Client: The target is a ferritin family protein from a Gammaproteobacteria bacterium.

Target sequence: MIKPESIEDLETFLALAYLLEIESSDRYSELADNMKVHNDPEVEKLFRKLSEYSGKHASEIIEHAEGMVLPNVASWDFEWQSPEGPETTAFDFIEYQITPERVLELALHNEIRGHEFYANIAKKSPSPEIRKLAAEFSDEESEHVKLLEQWIAEMAQNKASTRDDLDPPNMPE

Starting binder: NISELIKFLRKFKRPIKRFIRRLAKKIKASDDDDDEDSEEDKAIFEFLKKIFAILENILMDLEFKEFREKRRQ

A model of the two together, with the target as the first chain:
């Protein structure tokens, strides 16, 4: 596992940041597809938007890297590639039973790890230019964390405040 | 065209990463790391990580090429 303080050159930072944003974009797109299959259009729309935001960040990184030759990187050697959380195995095997609450919690966990990656670099990198860019990217990631926390809290509050079965029950066939 | 190739390769990359993640969790759950199945899983895991890294870097190069072509238009 490679530590944030070991990232000393801008080209390496930009390559890793690009791969992180592309991974996030692809993951949110996959989560959105799952929410479409589970007929949850509001959570699907949220993940489509988060995928779009991560894709735009990747494009901005390409702009910052203009004129540079980025190194080959093995993203799996870096901290954010650690296992997702305790429910990764369940997600892989449960096609139709995954709940929007669980998916939002997985997304929150991943956003927190992405935010921590940038925040640690913003604090510990020896390069002032890298610290400045990482701080900007950290701030953007914290907005995604906040958004997901709001959705999770709102969903839990709606379940707790429902007095009766106002929503139609899911009927077994 | 380059945009369609990028889209295809990004979709192709996804199941590979998912499989690698499942394999990593299987290896971690198997703390007894001396059996033959565990060693085979570790070898496959290391091989797939290398393939994934190659794919990641190909995609990065293609995305940069696409950006440069759009900028010249």
């Amino acid at each position: 596992m490679i530590k944030p303080e070991s990232i000393e050159d801008l080209e390496t930072f930009l390559a890793l940041a690009y791969l992180l944003e592309i991974e996030s974009s692809d993951r949110y797109s996959e989560l959105a597809d799952n929410m479409k299959v589970h007929n949850d259009p509001e959570v699907e729309k949220l993940f489509r938007k988060l995928s779009e935001y991560s894709g735009k960040h990747a494009s901005e990184i390409i702009e910052h890297a203009e004129g540079m030759v980025l190194p080959n990187v093995a993203s799996w050697d870096f901290e954010w590639q650690s296992p997702e959380g305790p429910e990764t195995t369940a997600f892989d095997f449960i096609e139709y039973q995954i709940t929007p609450e669980r998916v939002l919690e997985l997304a929150l966990h991943n956003e927190i790890r992405g935010h921590e990656f940038y925040a640690n670099i913003a604090k510990k990198s020896p390069s002032p230019e890298i610290r400045k860019l990482a701080a900007e990217f950290s701030d953007e990631e914290s907005e995604h964390v906040k958004l997901l926390e709001q959705w999770i809290a709102e969903m839990a509050q709606n379940k707790a405040s429902t007095r009766d079965d106002l929503d139609p029950p899911n009927m077994p066939e | 065209n380059i945009s369609e190739l990028i889209k295809f390769l990004r979709k192709f990359k996804r199941p590979i990463k998912r499989f690698i993640r499942r394999l990593a969790k299987k290896i971690k759950a198997s703390d007894d790391d001396d059996d033959e199945d565990s060693e085979e899983d570790k070898a496959i895991f290391e091989f797939l990580k290398k393939i994934f890294a190659i794919l990641e870097n190909i995609l990065m190069d293609l995305e940069f090429k696409e950006f440069r072509e759009k900028r010249r238009q």

Consultant: Every structure here is computed, and every verdict on binding is a prediction from a modelled interface, not a measurement.

Client: What does binder Lys25 to Arg do? The lysine, in the first helix, only grazes target Thr88 and Thr89.

Consultant: The predicted effect is neutral. Arginine rests against target Thr89 and forms a salt bridge with Asp92, but these contacts seem too peripheral to matter. The starting binder remains the parent sequence.

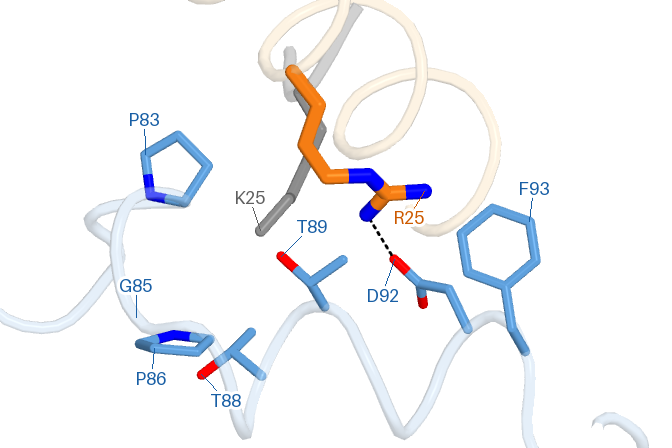
Binder Lys25 to Arg near target Thr88, Thr89 and Asp92, with the old side chain gray, the new one orange and target residues blue. Only one of the repeated predictions is pictured each time, with dashes for its possible hydrogen bonds; a bond that most other predictions lack is treated as absent in the text.

Client: And Arg21 to Glu, in the same helix? The arginine pairs with target Glu23 and lies near target Arg27.

Consultant: The modelled interface improves, and this mutant becomes the parent sequence. Glu21 bridges to target Arg27 and touches Thr89. It now has a like charge nearby in target Glu23, but binder Arg14 takes over the pairing with that residue. Turning the repulsion from Arg27 into attraction probably explains the gain.

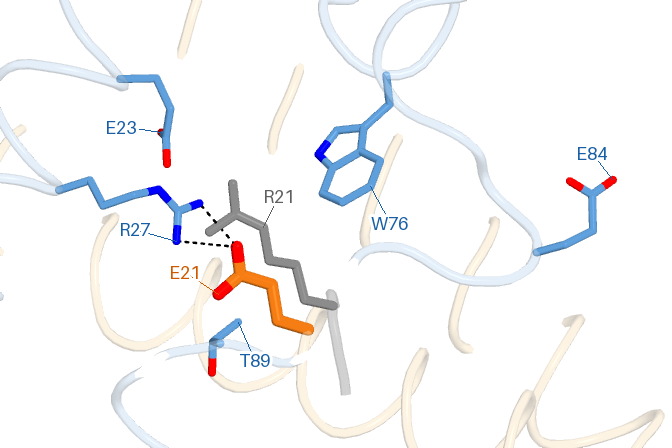
Binder Arg21 to Glu, with target Glu23, Arg27 and Thr89.

Client: In the second helix, binder Arg71 forms a salt bridge with target Glu66. How does Arg71 to Lys fare?

Consultant: The modelled interface is about as good as before, so the parent sequence stands. Lysine makes the same bridge, suggesting that either positive side chain serves.

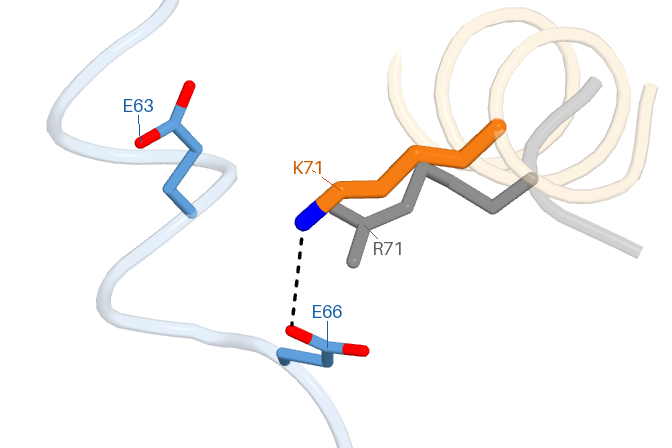
Binder Arg71 to Lys, with target Glu63 and Glu66.

Client: What about Lys13 to Met, Ile20 to Phe, Arg22 to Val and Glu56 to Thr together? Lys13 pairs with target Asp26, Ile20 touches target Trp76, and Arg22 has no lasting partner. Glu56 lies against target Leu19 and hydrogen-bonds to Ser75.

Consultant: The predicted effect is strongly negative, and the mutant is dropped. It cannot be placed reliably on the target. Methionine cannot form a salt bridge, and threonine may be too short to reach target Ser75, but the blame cannot be assigned to one substitution.

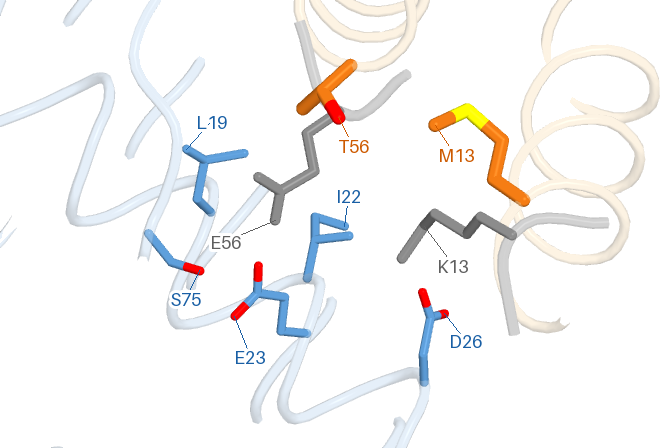
Binder Glu56 to Thr and Lys13 to Met, with target Leu19, Asp26 and Ser75.

Client: Take Arg14 to Lys, Glu21 to Tyr and Phe52 to Tyr. Arg14 bridges to target Glu23 and Glu30 and touches Asp26, Glu21 pairs with target Arg27, and Phe52 meets target Trp76.

Consultant: The predicted effect is neutral, and none is kept. Lys14 has no stable contact, and binder Lys17 leaves target Trp76. However, Tyr21 settles against target Trp76 and Thr88, while Tyr52 retains Trp76 and hydrogen-bonds to target Glu23. Gains may offset losses. Like glutamate, Tyr21 also avoids placing a positive charge beside target Arg27.

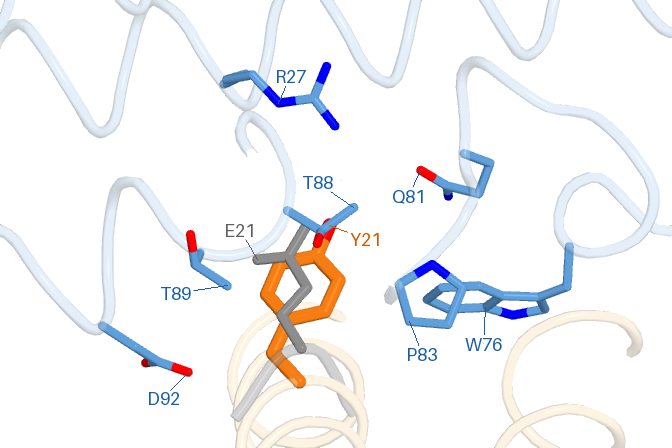
Binder Glu21 to Tyr, with target Arg27, Trp76 and Thr88.

Client: How about Arg14 to Val, Lys17 to His, Arg18 to Thr and Phe64 to Gly? The basic residues pair with target Glu23 and Glu30, while Phe64 sits among target Tyr18, Ile62, Ala65 and Leu70.

Consultant: Here the modelled interface deteriorates severely, and the parent sequence stays. No trustworthy arrangement of the complex emerges. Losing positive charge opposite an acidic surface could contribute, as could glycine, which vacates a hydrophobic patch and tends to destabilize helices.

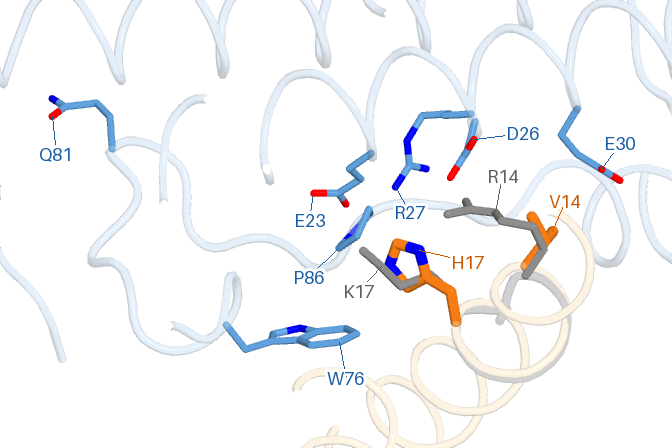
Binder Lys17 to His and Arg14 to Val, with target Glu23, Asp26, Glu30 and Trp76.

Client: Consider Arg18 to Met, Lys49 to Trp, Asn57 to Phe and Met60 to Phe. Arg18 pairs with target Glu30, and Lys49 leans on target Trp76. Asn57 touches target Asn72 and hydrogen-bonds to the Val73 backbone, and Met60 nestles against target Ala15, Tyr18 and Leu70.

Consultant: This set has a large negative predicted effect and is discarded. The binder's position becomes uncertain. Bulky rings may crowd a close-fitting surface, and phenylalanine cannot replace the asparagine's hydrogen bond, though no cause is isolated.

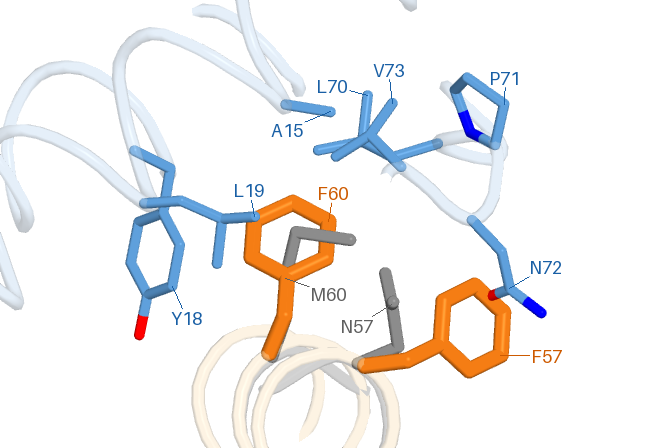
Binder Met60 to Phe and Asn57 to Phe, laid onto the parent's pose beside target Ala15, Tyr18, Leu70, Asn72 and Val73.

Client: What does Glu56 to Arg do alone? That is the second-helix glutamate contacting target Leu19 and Ser75.

Consultant: The modelled interface deteriorates sharply, so glutamate stays. This substitution is enough to leave the binder without a dependable placement. The site probably needs a side chain that fits along target Leu19 and accepts a hydrogen bond from Ser75. Arginine is longer and a donor, and the shorter threonine also appeared in a mutant that fared badly.

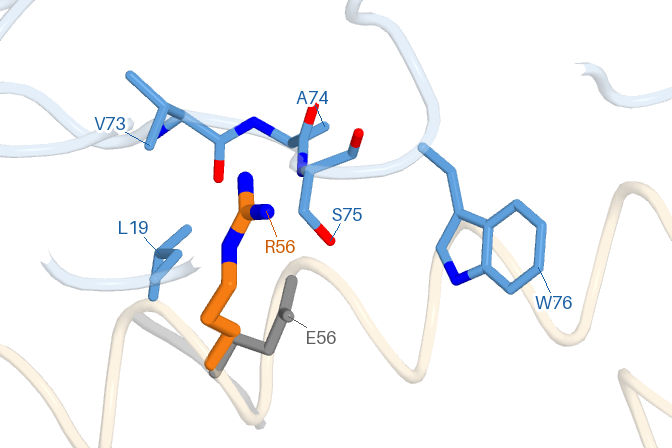
Binder Glu56 to Arg, laid onto the parent's pose beside target Leu19, Ser75 and Trp76.

Client: And Arg71 to Leu, at the position paired with target Glu66?

Consultant: The predicted effect is negative, and arginine is retained. Leucine merely brushes Glu66. Since lysine was tolerated, the missing charge is the likely cause. Far away, binder Arg14 also loses target Glu23 and Asp26, which the local contacts do not explain.

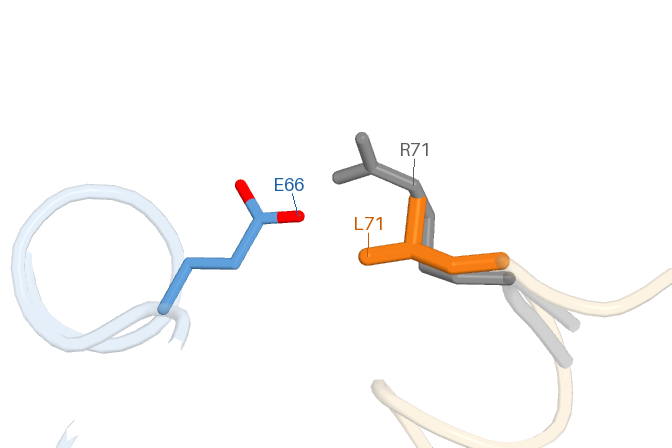
Binder Arg71 to Leu, with target Glu66.

Client: What happens with Arg10 to Val, Arg18 to Leu and Asp61 to Glu? Arg10 touches target Ile22 and pairs with Asp26, Arg18 pairs with target Glu30, and Asp61 skims target Asn72.

Consultant: A steep deterioration of the modelled interface rules this mutant out. None of the new side chains keeps a consistent contact, and binder Arg14 slips off target Asp26. Hydrocarbon side chains probably make poor partners for these carboxylates, although the substitutions are not separated.

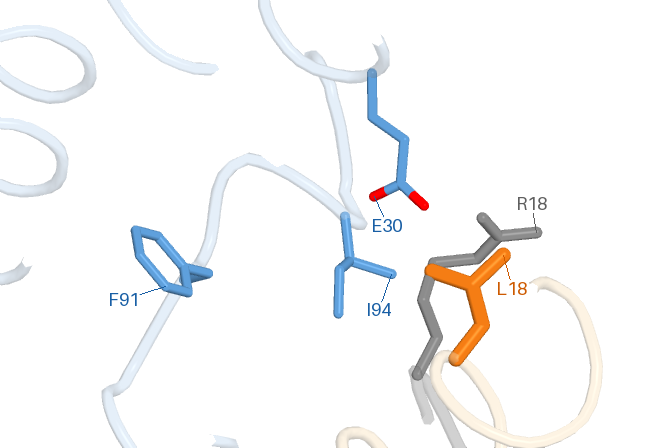
Binder Arg18 to Leu, with target Glu30, Phe91 and Ile94.

Client: Suppose we combine Arg10 to His, Lys17 to Phe, Arg18 to Tyr and Phe64 to Trp. The basic residues bridge to target Asp26, Glu23 and Glu30 respectively, and Phe64 occupies the patch around target Tyr18 and Leu70.

Consultant: The predicted effect is heavily negative, leaving the parent sequence in place. Contacts do form: His10 hydrogen-bonds to target Asp26, Phe17 lies against target Glu23 and Trp76, and Tyr18 hydrogen-bonds to target Glu30 and touches Phe91. But the salt bridges at these positions vanish, Trp64 misses target Tyr18, and binder Met60 loses target Ala15 and Leu70. Reduced charge and disturbed packing may both contribute.

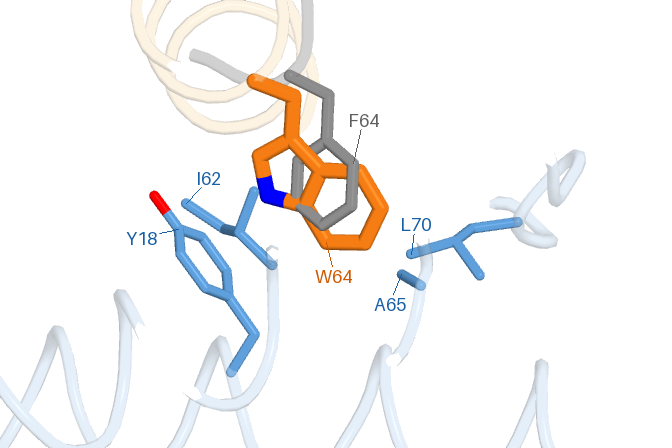
Binder Phe64 to Trp, with target Tyr18, Ile62, Ala65 and Leu70.

Client: Binder Lys28, in the first helix, makes only glancing contact with target Glu84 and Gly85. What about Lys28 to Tyr?

Consultant: The modelled interface is essentially unchanged in quality, and tyrosine is not adopted. Its ring rests on target Gly85 and Pro86, apparently adding little at this edge.

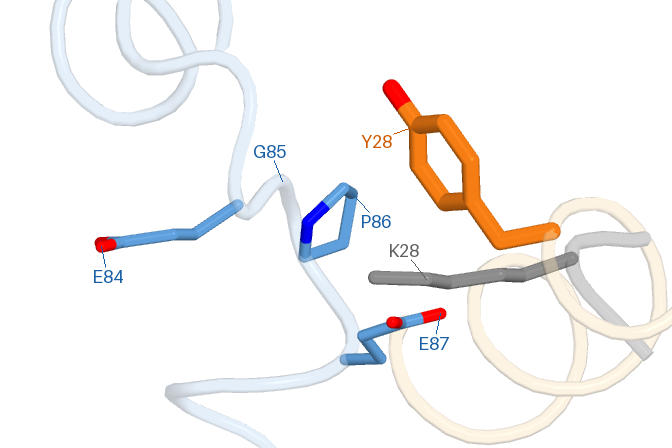
Binder Lys28 to Tyr, with target Glu84, Gly85 and Pro86.

Client: And Lys13 to His, where the lysine bridges to target Asp26?

Consultant: The predicted effect is negative and large, so lysine remains. Histidine hardly reaches Asp26. Binder Arg10 loses target Ile22 and Asp26, while binder Arg14 trades target Glu23 for Asp33. A long, charged side chain probably helps hold this helix against the acidic surface, which neither the shorter, mostly neutral histidine nor the earlier methionine would do.

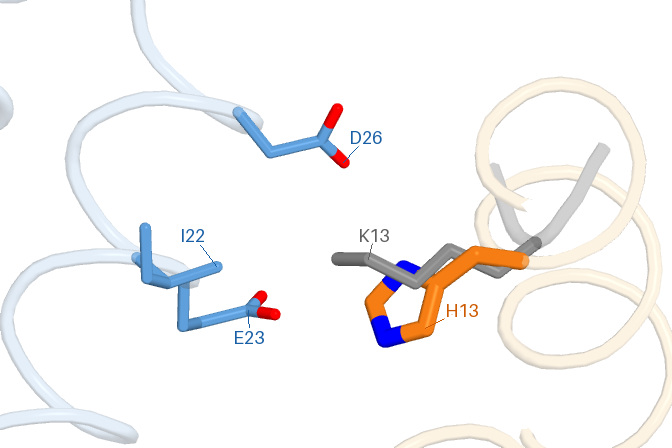
Binder Lys13 to His, with target Ile22, Glu23 and Asp26.

Client: How do Lys17 to Arg, Arg18 to His and Phe67 to Tyr fare together? Lys17 pairs with target Glu23 and touches Trp76, Arg18 pairs with target Glu30, and Phe67 lies against target Ile62 and Glu63.

Consultant: The predicted effect is positive, making this the new parent sequence. Arg17 bridges to target Asp26 and Glu30, though it remains near Arg27. His18 hydrogen-bonds to target Glu30 and touches Phe91. Tyr67 keeps the old packing, reaches target Ser59 and hydrogen-bonds to Glu63. Binder Arg10 and Lys13 release Asp26, while binder Arg14 gains target Asp33. The acidic surface thus keeps its partners in a new arrangement, which may help, but no substitution earns sole credit.

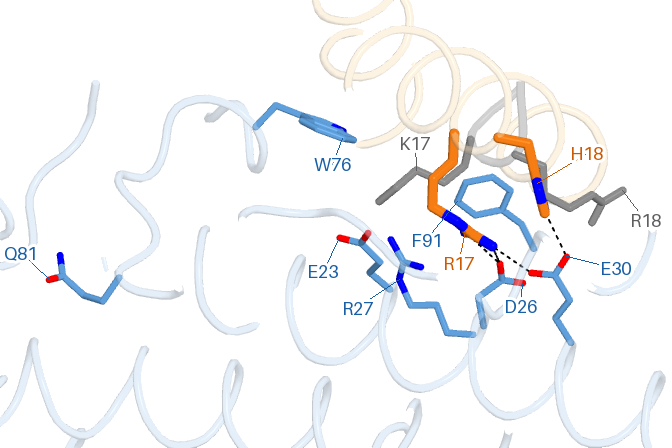
Binder Lys17 to Arg and Arg18 to His, with target Glu23, Asp26, Arg27, Glu30 and Phe91.

Client: What about Ile20 to Ala, Ala24 to Glu, Lys25 to Arg and Arg68 to Trp? Ile20 touches target Trp76, and Ala24 has no regular partner. Lys25 now pairs with target Asp92, and Arg68 hydrogen-bonds to the backbone of target Ala65.

Consultant: The modelled interface improves, and all are carried forward. Ala20 still touches target Trp76, and Glu24 lies against it and adds a hydrogen bond. Trp68 spreads over target Ile62, Glu63 and Glu66. Arg25 has no persistent contact, and binder Arg14 loses target Asp33. The added contacts around Trp76 and Ile62 plausibly supply the gain, though their shares are unknown.

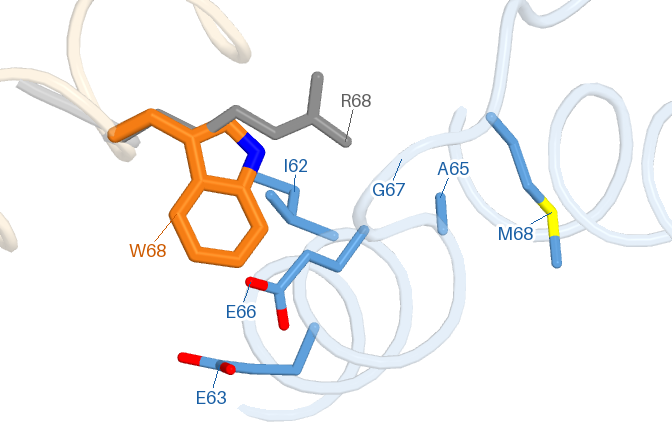
Binder Arg68 to Trp, with target Ile62, Glu63, Ala65 and Glu66.

Client: Which design is best overall?

Consultant: That last mutant, whose modelled interface is confidently placed and far better than the starting one.

Final binder: NISELIKFLRKFKRPIRHFAERLERKIKASDDDDDEDSEEDKAIFEFLKKIFAILENILMDLEFKEYWEKRRQ

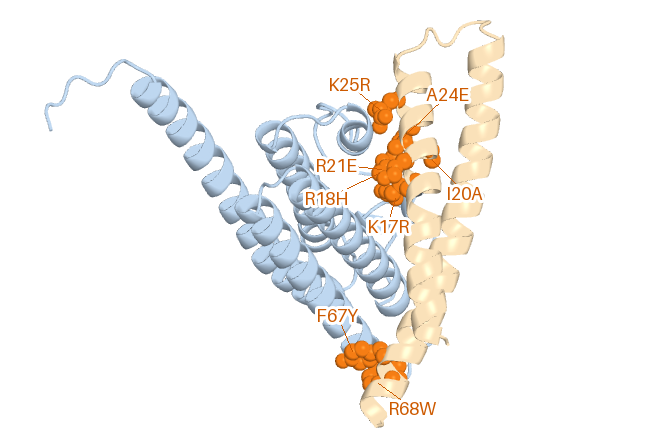
The final complex, with the target pale blue, the binder pale orange and side chains that differ from the start as orange spheres.

Client: So what does this target want from a binder?

Consultant: The predictions favor long, positive side chains at binder positions 13, 14 and 17, facing target Glu23, Asp26 and Glu30, although the exact pairings shift. Histidine at 18 works in that company, while position 21, beside target Arg27, prefers glutamate to arginine. Target Trp76 is surrounded by binder Ala20, Glu21, Glu24, Phe45, Lys49 and Phe52.

On the second helix, they favor Glu56 and Asn57 for hydrogen bonds to target Ser75 and Val73, and Met60 and Phe64 for the hydrophobic patch around target Tyr18 and Leu70. Aromatic rings at 67 and 68 cover target Ile62, and a positive charge at 71 meets target Glu63 or Glu66.

They argue against histidine at 13, arginine at 56 and leucine at 71. With less certainty, because those substitutions came in groups, they also disfavor stripping several positive charges from the first helix or putting bulkier rings at 57, 60 and 64.